Engineer: How does an antibody grip a small hydrophobic patch surrounded by both acidic and basic side chains? That is the problem at this site on the DUF3006 domain-containing protein of Halalkalibacter oceani.

The target is: MKAVIDRIVDQAFVVLLVGTEEKEMIFPKEAFSFPVKEGLQLDIELAGDQLLRAKKADTPNKADPLERLRKRQHSRYKRKER

The starting Fv is: VH: EVQLQQSGAELVRPGASVKLSCKASGYTFTEHPMHWVKQTPVHGLEWIGAILPSEGVTVYNQKFKGKATLTADISSTTAYMELRSLTSEDSAVYFCISADNDQGIDYWGQGTTLTVSS VL: DIVMTQSPSSLAVSAGEKVTLSCKSSQSLFNSDRNKYLLAWYQQKPGLSPTLLIYWASTRDSGVPDRFTGSGSGTDFTLTITSVQAEDLAVYYCKQEYDLQTFGGGTKLEIK

Analyst: All structures and binding outcomes here are computational predictions, not experimental measurements. Binder residues carry HC or LC, for heavy or light chain, and numbering is sequential along each chain. Initially, CDR-H2 covers target Phe13, Ile26 and Pro28, CDR-H3 lies beside target Asp10, and CDR-L1 meets target Glu38.

Engineer: What does LC Y98Q do in CDR-L3?

Analyst: The calculation favors it, and it becomes the working design. The tyrosine only grazes target Gln11 and Lys29, whereas the glutamine's backbone hydrogen-bonds to Lys29. LC Asn31 also gains a bond to target Gln11, though HC Thr30 loses one to target Arg76. Removing the ring may let the loop settle differently.

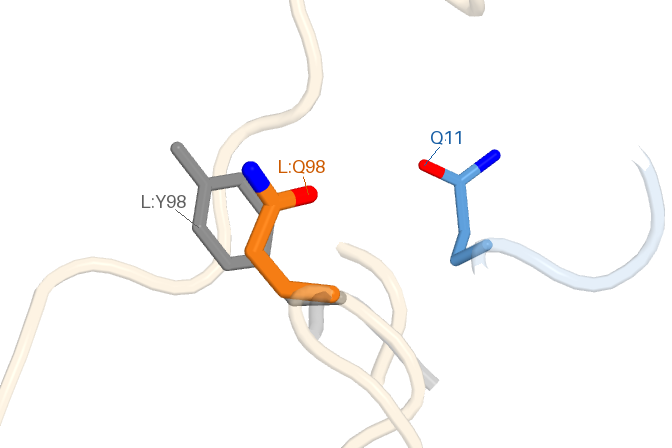
LC Y98Q near target Gln11, with the old side chain gray, the new one orange and the target blue. Throughout, dashed lines are the polar contacts of just the one model drawn; the discussion ignores those that don't recur across predictions.

Engineer: And HC D100R+N101Q, in CDR-H3?

Analyst: This design is more likely to bind, by the model, so both swaps stay. Neither old residue holds a steady contact in the working design. Now HC Arg100 rests against target Tyr77 and hydrogen-bonds to its backbone and that of Lys78, while HC Gln101 bonds through its backbone to target Asp10. Replacing an acid near Asp10 plausibly helps, but the two contributions cannot be separated.

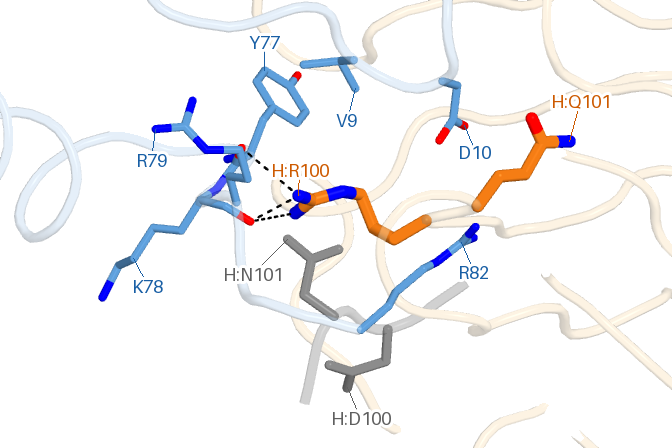
HC D100R+N101Q near target Asp10, Tyr77 and Lys78, with the old binder superimposed on the new pose.

Engineer: How about HC A50L in CDR-H2?

Analyst: It is strongly disfavored and dropped. The alanine sits against target Phe13, and with leucine the model finds no reliable binding arrangement. There is probably too little room for the larger side chain.

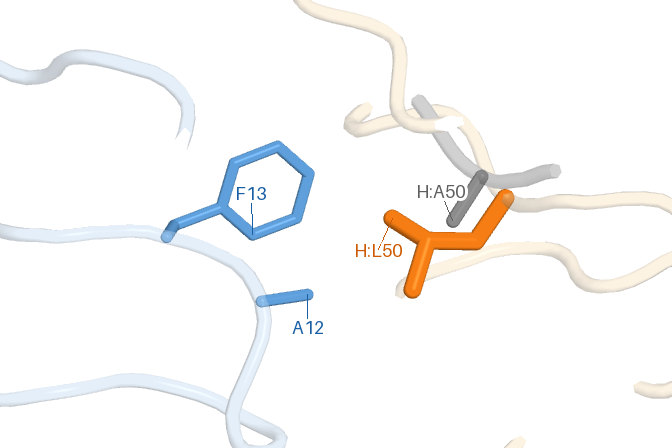
HC A50L beside target Ala12 and Phe13.

Engineer: What comes of LC N31T+L38E in CDR-L1?

Analyst: Binding becomes much less likely, by the model, so neither is kept. Threonine loses the asparagine's hydrogen bond to target Gln11, and glutamate only brushes that residue where leucine lies against it. LC Asp33 also lets go of target Glu38. Either swap could be responsible.

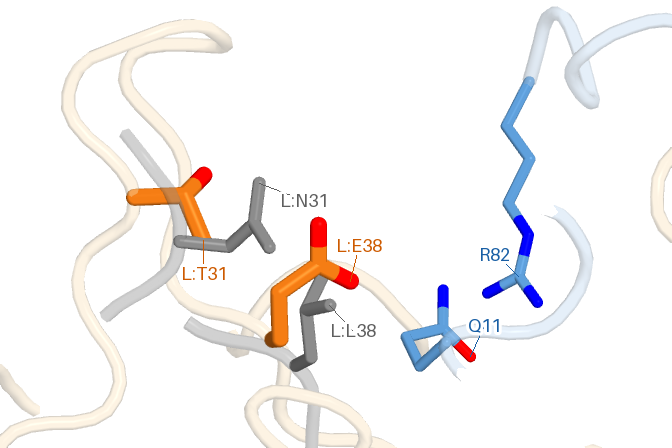
LC N31T+L38E with target Gln11 and Arg82.

Engineer: And HC S54D + LC D33S?

Analyst: The calculation heavily disfavors the pair, and the working design stands. HC Ser54 in CDR-H2 hydrogen-bonds to target Arg76, and LC Asp33 to the backbone of target Glu38. Adding an acid near arginine and removing one near glutamate looks sensible by charge, yet no dependable complex emerges. The existing hydrogen bonds may matter more.

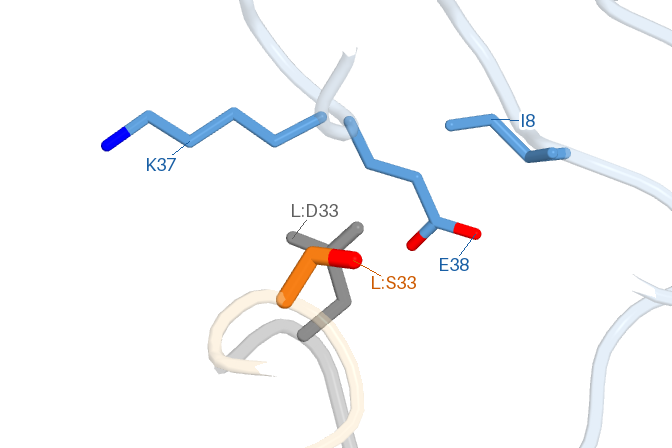
LC D33S overlaid on the earlier pose, near target Ile8, Lys37 and Glu38.

Engineer: What about HC R100K?

Analyst: It is about equally likely to bind, by the model, and arginine stays. Lysine keeps none of the contacts with target Tyr77 and Lys78, which suggests that the shared positive charge counts for more than those particular bonds.

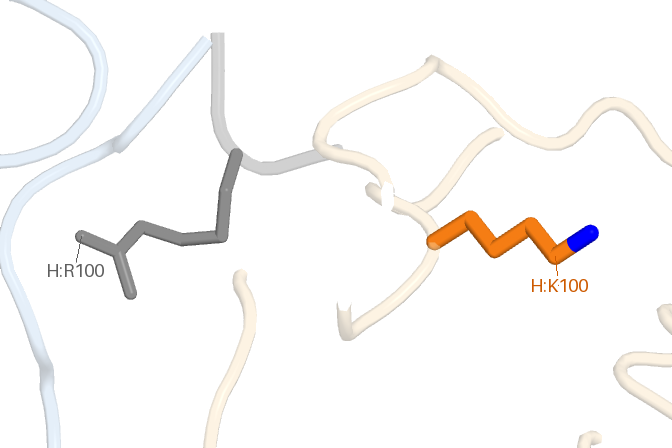
HC R100K, with the old binder superimposed on the new pose.

Engineer: How does HC V59P + LC Y55Q fare?

Analyst: It is favored, and both swaps join the working design. In CDR-H2, proline covers target Ala12, Phe13 and Pro28 as valine does, while the LC framework glutamine gives up the tyrosine's contact with target Arg82. New hydrogen bonds link the HC Tyr60 backbone to target Glu30 and LC Arg34 to the backbone of target Ile8. Proline may stiffen a useful shape, though neither swap is tested alone.

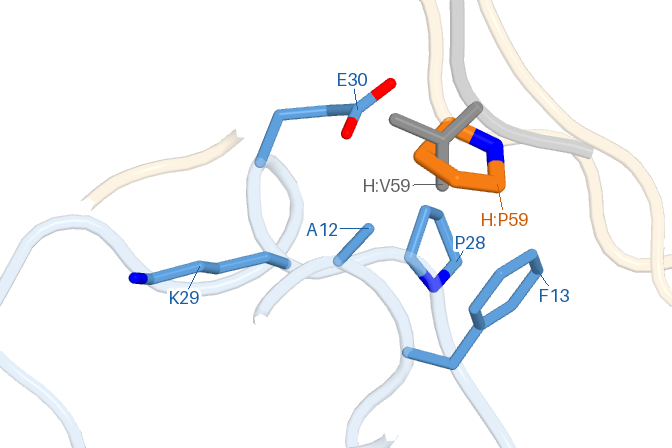
HC V59P with target Ala12, Phe13, Pro28 and Glu30.

Engineer: What happens with HC L52D in CDR-H2?

Analyst: The model makes binding far less likely, and leucine is retained. It lies against target Phe13, Ile26 and Tyr77, whereas the aspartate design cannot be placed with confidence. Burying a charge among those side chains is probably costly.

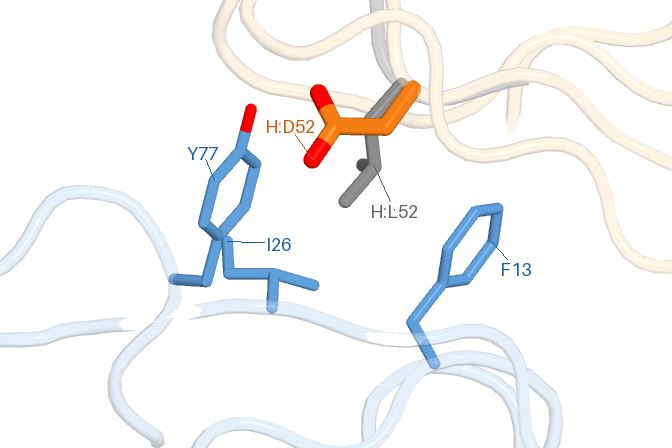
HC L52D overlaid on the earlier pose, among target Phe13, Ile26 and Tyr77.

Engineer: And HC R100K on the present working design?

Analyst: Again the calculation has no real preference, so arginine remains. Its hydrogen bond to the backbone of target Lys78 disappears, and lysine merely skims target Asp10. That too fits a role for charge.

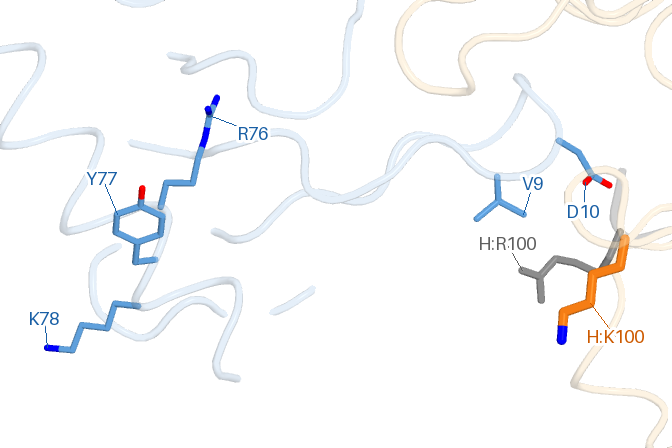
HC R100K near target Asp10, Tyr77 and Lys78.

Engineer: What of its CDR-H3 neighbor, HC A99M?

Analyst: That swap is favored and carried forward. Both alanine and methionine make only glancing contact with target Asp10. HC Asp102 no longer sits close to that acid, which may ease repulsion, but the methionine's own contacts do not explain the gain.

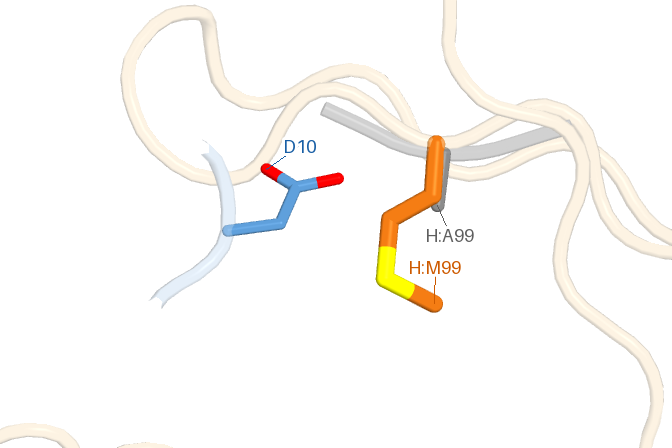
HC A99M beside target Asp10.

Engineer: How does HC V57L do in CDR-H2?

Analyst: It is much less likely to bind, by the model, and valine stays. Leucine still reaches target Phe13, Ile26 and Phe27 but loses Pro28. The salt bridge from HC Lys65 to target Glu30 goes too, as does the contact of LC Leu100 with target Lys29. One extra carbon seems enough to displace this edge of the interface.

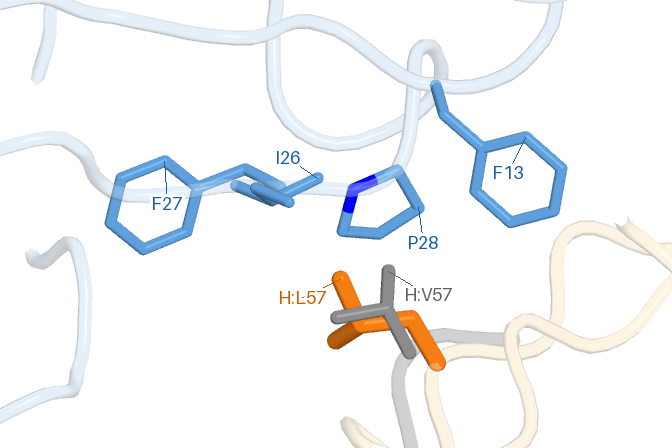
HC V57L with target Phe13, Ile26, Phe27 and Pro28.

Engineer: And HC I51P+R100E?

Analyst: The pair is strongly disfavored and discarded, with no trustworthy pose. The CDR-H2 isoleucine hardly meets target Phe13, but proline could distort the backbone there. Glutamate reverses the charge of an arginine that contacts target Tyr77 and Lys78. Either could do the damage.

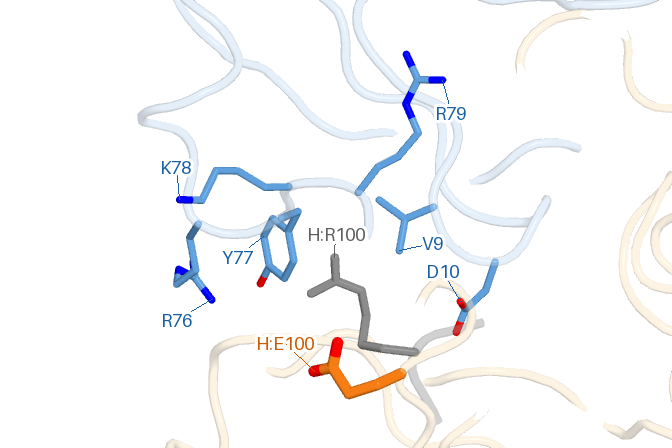
HC R100E overlaid on the earlier pose, near target Asp10, Tyr77 and Lys78.

Engineer: What does LC R34T do in CDR-L1?

Analyst: By the model, the chance of binding falls sharply, so it is not adopted. Arginine forms a salt bridge with target Glu38 and bonds to the backbone of target Ile8, despite lying near target Arg79. Threonine has neither the reach nor the charge, which may be why no convincing complex is predicted.

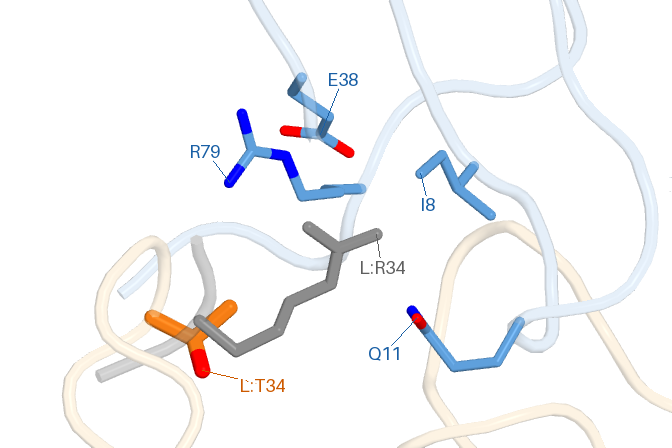
LC R34T overlaid on the earlier pose, with target Ile8, Glu38 and Arg79.

Engineer: How about HC L52V + LC N31K?

Analyst: The calculation disfavors it by a wide margin, and neither swap stays. Valine touches the same three target residues as leucine, and lysine, like asparagine at this stage, scarcely reaches target Gln11. However, LC Asp33 and LC Arg34 lose their bonds to the target backbone. The lysine may disturb CDR-L1, although a looser fit by valine cannot be excluded.

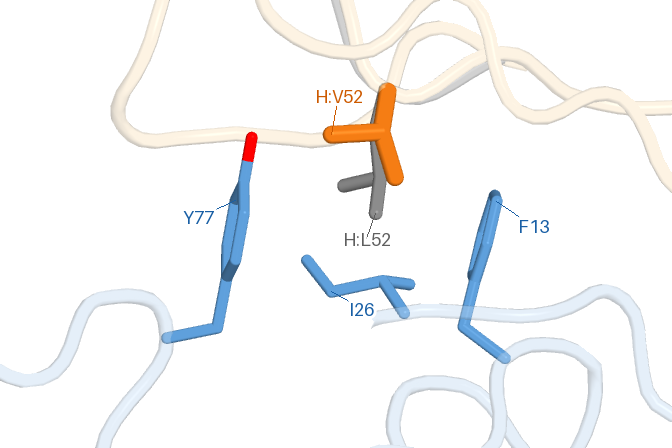
HC L52V among target Phe13, Ile26 and Tyr77.

Engineer: And LC D99E+L100S in CDR-L3?

Analyst: It is neither favored nor disfavored, leaving the working design unchanged. The aspartate's salt bridge to target Lys29 is lost, along with the leucine's contacts with target Ala12 and Lys29. HC Trp47 now meets target Ala12, which may compensate.

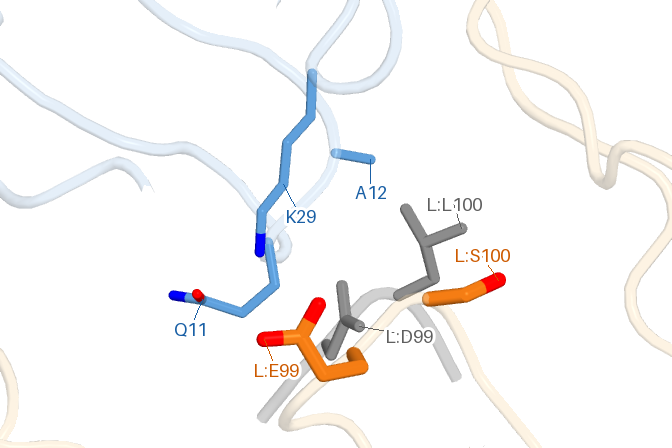
LC D99E+L100S near target Gln11, Ala12 and Lys29.

Engineer: What follows from HC R100N?

Analyst: This design is far less likely to bind, by the model, and is set aside. Arginine contacts target Tyr77 and Lys78, while asparagine yields no reliable arrangement. Since lysine is tolerated, losing the positive charge is the likeliest cause. That need may depend on the surrounding swaps, because the starting design docks with aspartate here.

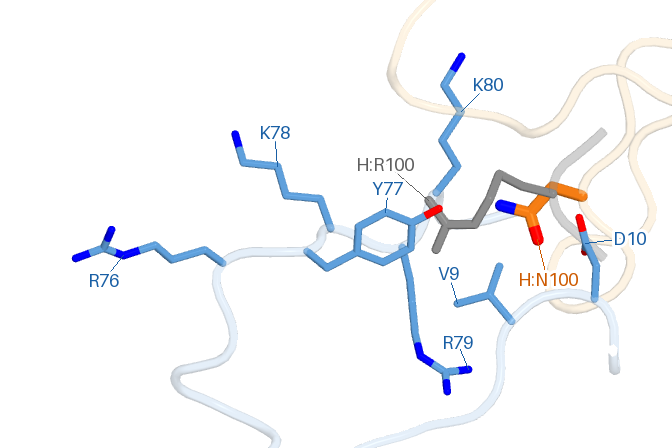
HC R100N overlaid on the earlier pose, near target Asp10, Tyr77 and Lys78.

Engineer: Which design comes out best overall?

Analyst: The one carrying HC V59P+A99M+D100R+N101Q and LC Y55Q+Y98Q. The calculation favors it greatly over the start, and its interface is predicted with confidence.

Its sequence is: VH: EVQLQQSGAELVRPGASVKLSCKASGYTFTEHPMHWVKQTPVHGLEWIGAILPSEGVTPYNQKFKGKATLTADISSTTAYMELRSLTSEDSAVYFCISMRQDQGIDYWGQGTTLTVSS VL: DIVMTQSPSSLAVSAGEKVTLSCKSSQSLFNSDRNKYLLAWYQQKPGLSPTLLIQWASTRDSGVPDRFTGSGSGTDFTLTITSVQAEDLAVYYCKQEQDLQTFGGGTKLEIK

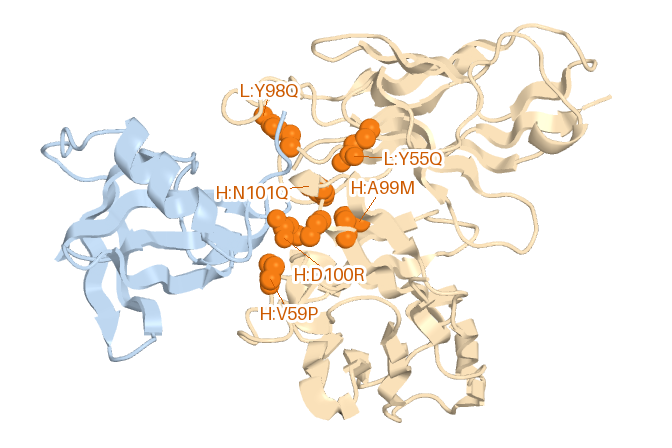
The whole final complex, with the target pale blue, the binder pale orange and the changed side chains as orange spheres.

Engineer: So what does this target want from a binder?

Analyst: The predictions favor a closely fitted hydrophobic surface over target Phe13, Ile26 and Pro28: small HC Ala50, then HC Leu52, HC Val57 and, as part of a paired swap, HC Pro59. Around target Asp10 and Tyr77, they favor methionine at HC 99 and arginine or lysine at HC 100, accompanied by HC Gln101. At target Glu38, they favor the long, positive LC Arg34, with CDR-L1's bonds to the target backbone intact. Glutamine is preferred to tyrosine at LC 98, while LC 99 and 100 appear more forgiving.

They argue against extra bulk at HC 50 or 57, an acid at HC 52, and short neutral replacements for the positive side chains at HC 100 and LC 34.